# Reshaping a nanobody against a Bacteroides gp53-like protein

A phenylalanine presents its ring from a strand of our target, a gp53-like domain-containing protein from Bacteroides. Around it lie tyrosines and largely polar loops.

Target sequence: SSLGTKAAQIKEQNLGQNGYRKYEDGLLIQWGYMSPNSMNSTTGEQNVFLSTSFYNDTYTVITTVISSHTLPIVKEIVKKYTSYFITKSIQYGTIAGESYGWFAIDKWKL

Starting nanobody: QVQLQESGGGLVQAGGSLRLSCAASGTTGIIILMGWYRQAPGKERELVASIARDGIADYADSVKGRFTISRDNAKNTVYLQMNSLKPEDTAVYYCAVVVRTGGPNPQPPMYWGQGTQVTVSS

This is the structural model for those sequences.
């Protein structure tokens, strides 16, 4: 039986390190982990591919950096597409790649 | 492992049409994104259009309304219908795919085709 109408049913999910949960009502939550291995060493830009697409590019992305450096490293979101977004490292002096987590939320359908 | 077979480029007069095709082979995972990028001489490679497995597409502003991307998931093939072509569309067009293999790291790799020349004469 149903657990009630206040909880949206899960349509599909993958709960791995780079995972997502898609709900029947249209909500989509995704998350992941990035190493600097694919970062462009000249620009600091890096493609982050989503596990599944959002409905459009208006989704919100948050990144979190764990840094061992004394100077802060910021991961700016420079472009969003339905199936991936692009981050850019902002730093002084040397480009030093750091790992980061990310989280994204919006809709997979209207 | 993933191999991309592009076709459909060529020379066309302004106002004309071309249809690009790209078939992916290889069985290492799910193709979550297929798309087309282009690079004109002296310019950076830019996204033209991309399409997710569920059919949702992104387009560069410069091609909206003129180009249509589609994919056939059963054939792992992506198509780009290019209408109302302009000399500014002249470039090498590259097929690209993103394949998720399910590992914890790294991010899924992007694979590139060899490129096909599109030349639009005035």
């Amino acid at each position: 039986s149903s657990l009630g109408t206040k909880a949206a049913q899960i349509k599909e999910q993958n709960l791995g390190q780079n995972g997502y949960r898609k709900y029947e009502d249209g909500l989509l939550i995704q998350w992941g982990y990035m190493s600097p291995n694919s970062m462009n060493s000249t620009t600091g830009e890096q493609n982050v591919f989503l596990s599944t697409s959002f409905y459009n590019d208006t989704y919100t992305v948050i990144t979190t950096v764990i840094s061992s450096h004394t100077l802060p490293i910021v991961k700016e979101i420079v472009k969003k597409y339905t199936s991936y977004f692009i981050t850019k490292s902002i730093q002084y002096g040397t480009i030093a790649g750091e790992s980061y987590g990310w989280f994204a939320i919006d809709k997979w359908k209207l | 492992q993933v191999q991309l077979q592009e076709s459909g480029g060529g020379l066309v007069q302004a106002g004309g049409s071309l249809r690009l095709s790209c078939a992916a082979s290889g069985t290492t995972g799910i193709i979550i994104l297929m798309g087309w990028y282009r690079q004109a001489p002296g310019k950076e490679r830019e996204l033209v259009a991309s399409i997710a497995r569920d059919g949702i597409a992104d387009y560069a502003d410069s091609v909206k309304g003129r180009f249509t991307i589609s994919r056939d998931n059963a054939k792992n093939t992506v198509y780009l219908q290019m209408n109302s072509l302009k000399p500014e569309d002249t470039a090498v067009y590259y097929c690209a795919v993103v394949v998720r293999t399910g590992g914890p790291n790294p991010q899924p790799p992007m694979y590139w085709g060899q490129g096909t020349q599109v030349t639009v004469s005035s």

Every structure and effect described here comes from a computed model, not a measurement. Numbering is sequential along each chain, with no antibody scheme.

That ring, target F49, initially meets binder L33 in CDR1 and several CDR3 residues, while CDR2 and the framework face target Y81, T82 and Y84. Each variant is built on the template, the best design so far.

## P106N

Binder P106, in CDR3, has no stable contact. Does P106N lose affinity?

Prediction: No, it gains affinity and becomes the template. N106 packs against target N18 and W102 and hydrogen-bonds to the F49 backbone. Asparagine probably helps by supplying hydrogen-bond donors that proline lacks.

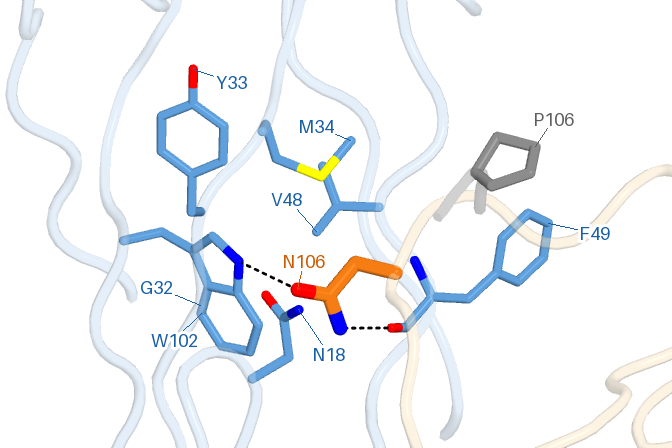
P106N overlaid in the new pose, with the old side chain gray, the new orange, and target residues including N18, F49 and W102 blue. Dashes in these pictures mark polar contacts in a single prediction; only those that persist from model to model count as bonds in the text.

## D58S, P104Q and M110S

In CDR2, D58 lies against target Y81 and hydrogen-bonds to T82. In CDR3, P104 and M110 only graze the target. Do these changes improve binding?

Prediction: No, the variant binds far worse. No reliable pose emerges. Serine may be too short to replace the aspartate, though any of the changes could contribute.

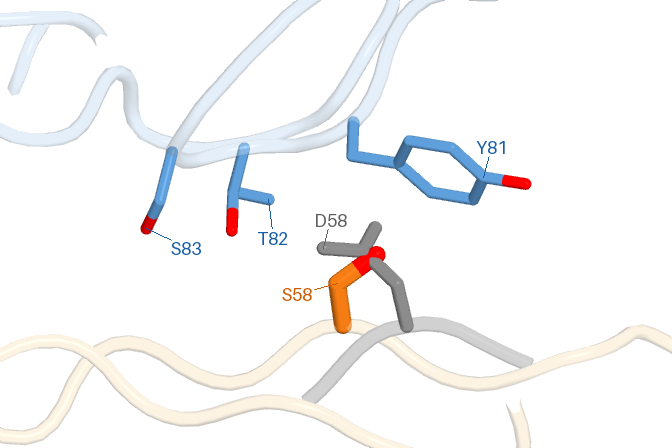
D58S beside target Y81, T82 and S83.

## I56R, P104K, N106V and P108L

CDR2's I56 touches target T82. In CDR3, P104 makes glancing contact, while N106 and P108 engage target F49. Does this combination stick better?

Prediction: Yes, binding improves, and all four changes carry forward. The pose shifts. R56 reaches the backbone of target F54 and W108, K104 pairs backbones with target Q17, V106 bonds through its backbone to target N18, and L108 stays on target F49. Arginine's reach may help, but the credit cannot be divided.

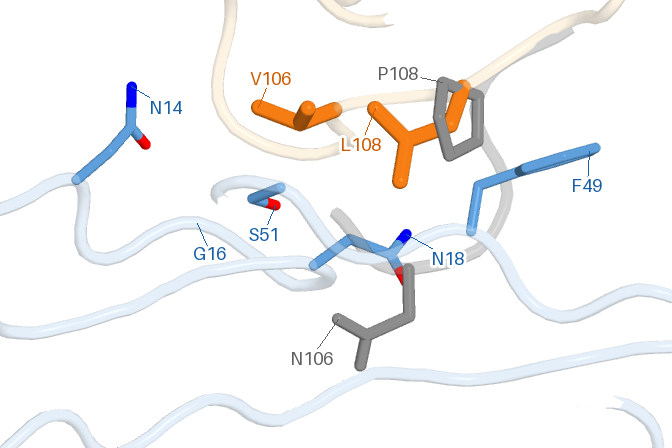
N106V and P108L overlaid in the new pose, near target N18, F49 and S51.

## K104Y, V106N and L108K

Binder K104 and V106 bond only through their backbones, and L108 rests on target F49. Does replacing them cost affinity?

Prediction: No, affinity rises, giving a new template. Y104 keeps the backbone pairing and adds packing against target G16 and Q17. N106 bonds to target N18 and S51, and K108 lies along target F49 while also bonding to S51. Side chains that both pack and hydrogen-bond seem to suit this polar rim.

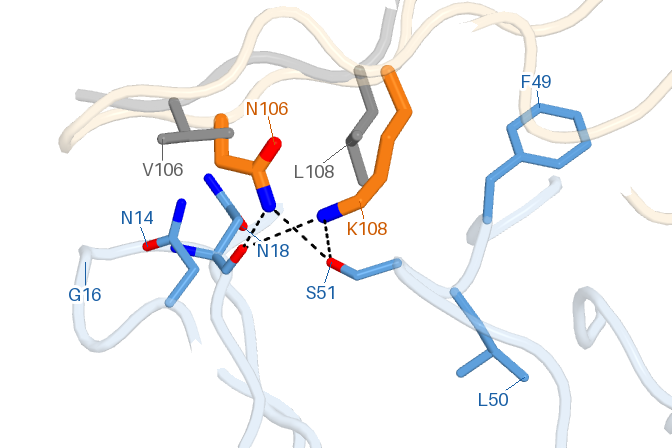
L108K and V106N beside target N18, F49, L50 and S51.

## L33P, R56K and G103D

Binder L33 nestles against target F49, S83 and Y84, R56 meets target Y55 and W108, and the backbone of CDR3's G103 bonds to target N14. Does this variant bind better?

Prediction: No, it binds much worse. Without a dependable pose, contacts cannot explain why, though adding proline and removing glycine could both strain the loops.

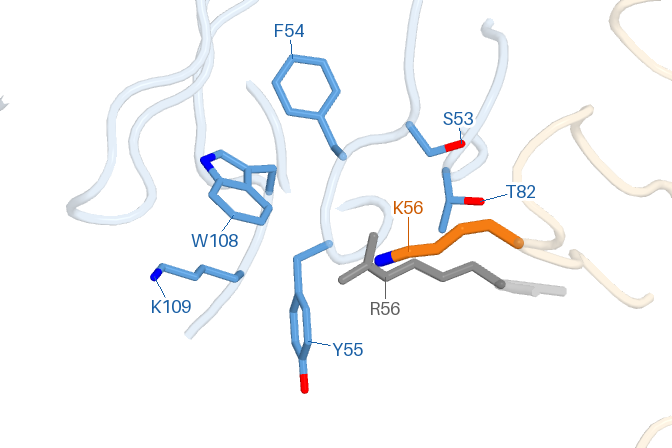
R56K near target F54, Y55, T82 and W108.

## S50A, D58E and R100H

CDR2's S50 brushes target Y84, D58 holds target T82, and CDR3's R100 bonds to target Y20 and S51. Do these changes tighten the grip?

Prediction: No, they make binding far worse. E58 still bonds to target T82 and H100 to target S51, but A50 loses contact and framework Y37 loses its bond to target Y84. The longer glutamate may displace its neighbours, although it is not tested alone.

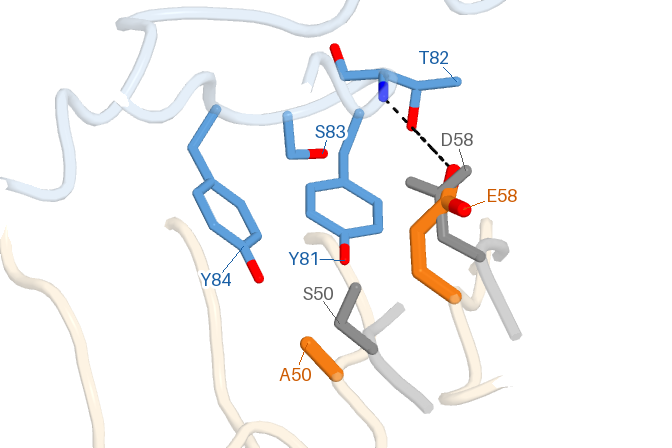
D58E and S50A beside target Y81, T82 and Y84.

## I32L, L33Q, A52G and R100E

Binder I32 (CDR1) and A52 (CDR2) skim the surface, L33 sits against target F49 and Y84, and R100 reaches target Y20 and S51. Does this variant lose affinity?

Prediction: Yes, affinity is lost. L32 remains peripheral, while G52 and E100 make no lasting contact. Q33 gains a bond to target S83, yet its polar amide may suit the neighbouring rings less well than leucine.

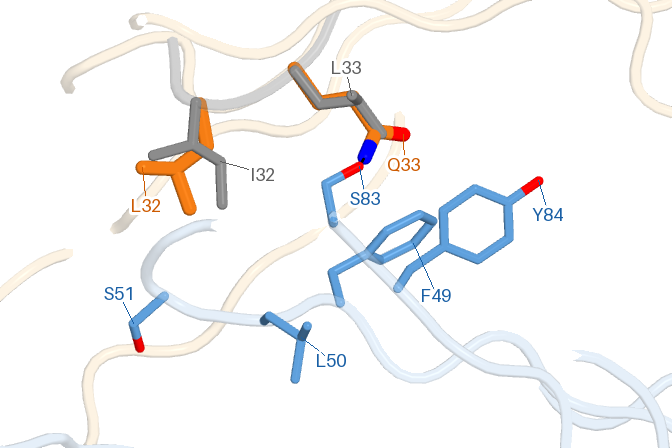
L33Q and I32L near target F49, S51, S83 and Y84.

## N106S

Binder N106 packs against target N18 and bonds to its backbone and to target S51. Does serine bind better here?

Prediction: No, it binds worse. S106 has only a backbone bond to target N18, and binder R100, G103 and N105 lose bonds too. This isolated change suggests that asparagine braces the surrounding loop in this pose.

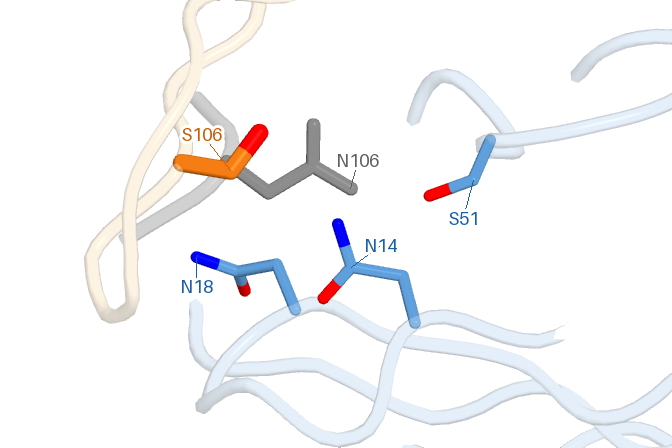
N106S beside target N14, N18 and S51.

## I32K, A52M and D58G

Binder I32 and A52 touch lightly, whereas D58 engages target Y81 and T82. Does this set help the nanobody stick?

Prediction: No, binding becomes far worse, and the pose is uncertain. Glycine removes the aspartate's bonding side chain, a plausible cause, though the other changes may also interfere.

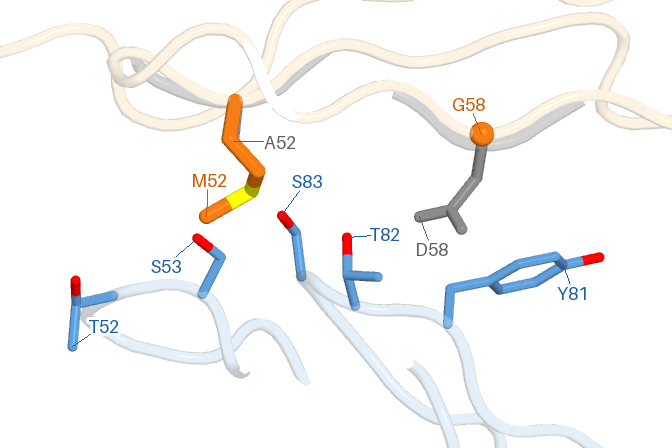
D58G and A52M laid onto the earlier pose, near target S53, Y81 and T82.

## R100I, Y104V and K108T

Binder R100 bonds to target Y20 and S51, Y104 covers target G16 and Q17, and K108 spans target F49 to S51. Is affinity lost?

Prediction: Yes, a great deal. I100 loses contact, V104 keeps only the backbone pairing, and T108 scarcely reaches target F49. Short, branched side chains at binder 104 and 108 probably cannot cover the same surface.

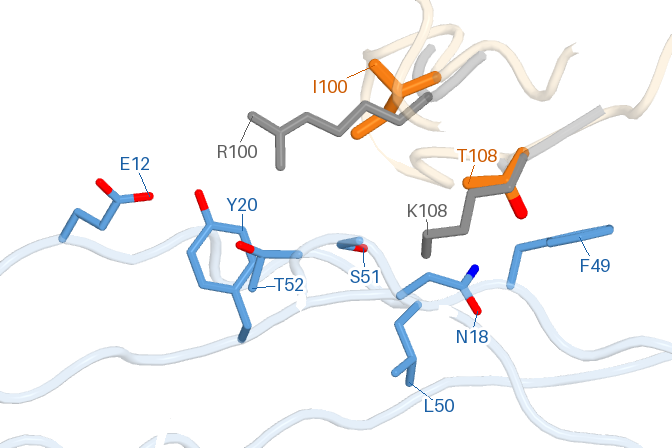
K108T and R100I near target Y20, F49 and S51.

## A52T, D58E and Y104L

Binder A52 grazes target S53 and S83, D58 bonds to target T82, and Y104 rests on target G16 and Q17. Does binding go up?

Prediction: No, it falls sharply, with no trustworthy pose. Glutamate at binder 58 is again suspect, but so is the missing tyrosine ring.

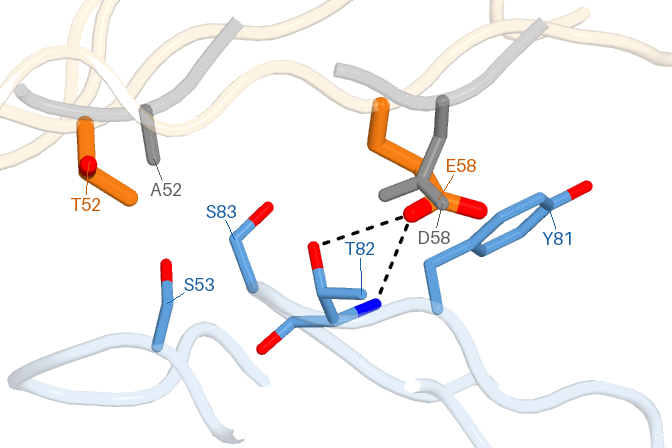
D58E and A52T beside target S53, Y81, T82 and S83.

## I32F, D58E and N105T

Binder I32 brushes target L50 and S51, D58 holds target T82, and the backbone of CDR3's N105 bonds to target N18. Does this variant stick better?

Prediction: No, binding is far worse, and the pose is unresolved. Every variant replacing D58 fares badly, suggesting that aspartate's length matters, though other changes always accompany it.

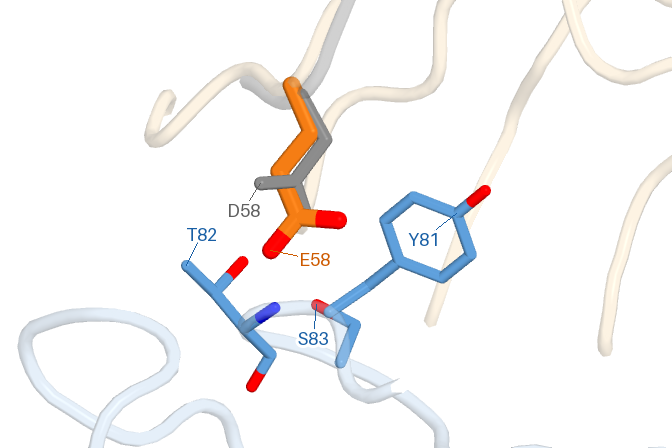
D58E laid onto the earlier pose, beside target Y81, T82 and S83.

## R100S, P109Y and M110L

In CDR3, R100 bonds to target Y20 and S51, P109 has no regular partner, and M110 touches target F49. Does this variant lose affinity?

Prediction: No, it gains affinity and becomes the template. Neither S100 nor Y109 makes stable contact, L110 stays on target F49, and binder R56 regains target F54 and T82. The contacts offer no clear explanation, though the loops may settle more favorably. R100 appears dispensable here, which cautions against blaming earlier losses on its missing bonds.

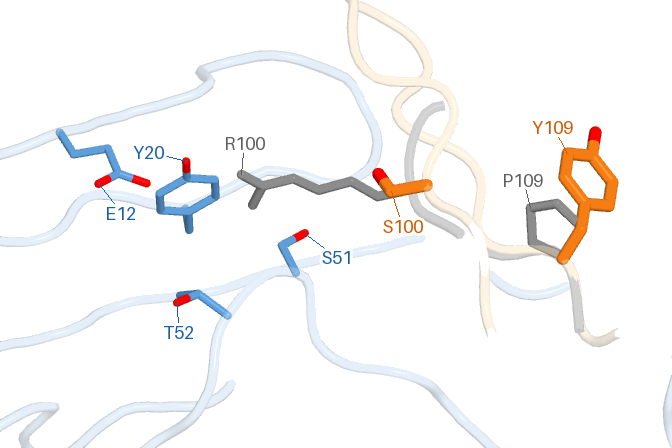
R100S and P109Y with target E12, Y20, S51 and T52.

## D54M

CDR2's D54 only skims target S53. Does methionine improve binding?

Prediction: No, binding stays about the same, and the template is unchanged. M54 finds no steady partner, so this position probably contributes little.

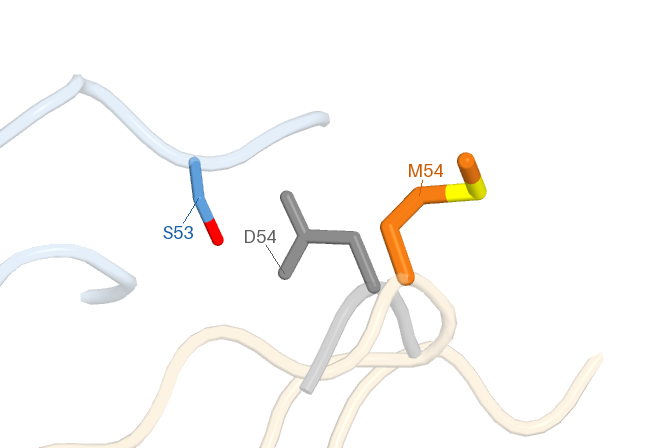
D54M near target S53.

## G103A

The backbone of binder G103 bonds to target N14. Does adding a methyl group help it stick?

Prediction: No, it makes binding worse. A103 loses that bond and only grazes target N14. Glycine may permit a backbone shape or close approach that alanine hinders.

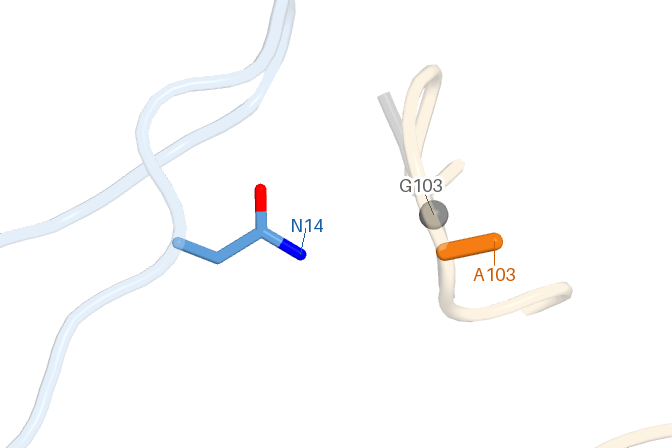
G103A beside target N14.

## I32P, Y104R, K108Q and L110Q

Binder I32 is peripheral, Y104 covers target G16 and Q17, and K108 and L110 both meet target F49. Does affinity drop?

Prediction: Yes, steeply. P32 loses contact, R104 retains only backbone pairing, and binder L33 leaves target Y84. Both glutamines still touch target F49, but Q108 lacks the bond to target S51. Several small losses may add up.

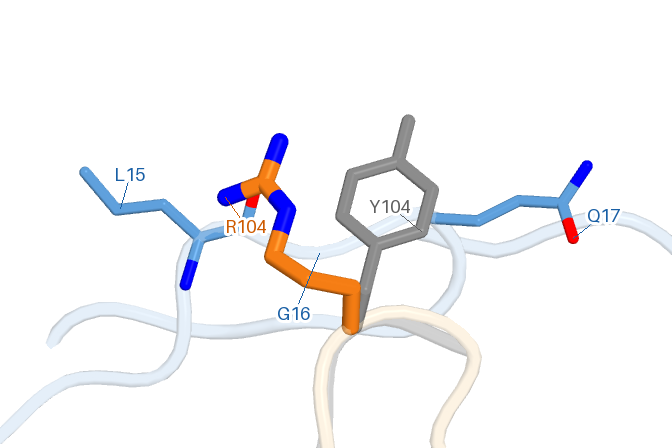
Y104R beside target L15, G16 and Q17.

## What this target wants

The best design is the variant that adds R100S, P109Y and M110L to the retained I56R, P104Y, P106N and P108K. It is predicted to bind far better than the start, with a confidently modelled interface.

Final sequence: QVQLQESGGGLVQAGGSLRLSCAASGTTGIIILMGWYRQAPGKERELVASIARDGRADYADSVKGRFTISRDNAKNTVYLQMNSLKPEDTAVYYCAVVVSTGGYNNQKYLYWGQGTQVTVSS

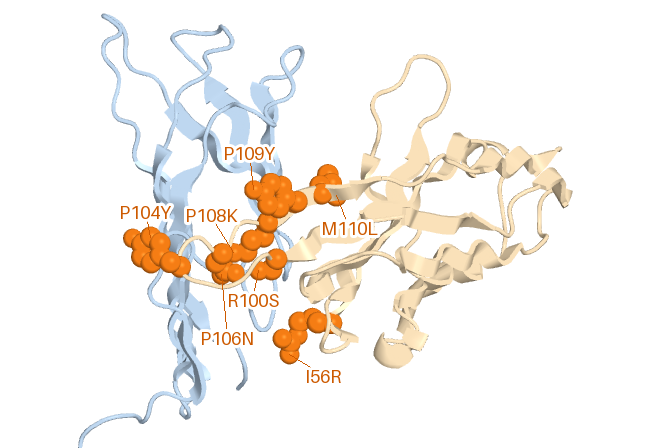
The final complex, with the target pale blue, the binder pale orange and side chains that differ from the start as orange spheres.

The predictions favor nonpolar packing around target F49, supplied by binder L33, V98 and L110. At target Y81, T82 and Y84, they favor keeping binder D58 alongside framework Y37 and L47, with a long R56 reaching the target's F54 backbone.

Along the polar loops, they favor a binder with glycine at 103, an aromatic ring at 104, asparagine at 106 and a long lysine at 108. Single changes support G103 and N106 directly, while the other preferences are inferred from combinations and contacts. The predictions argue against resizing binder D58, putting proline or a polar residue at 33, enlarging G103, or shortening the side chains at 104, 106 and 108.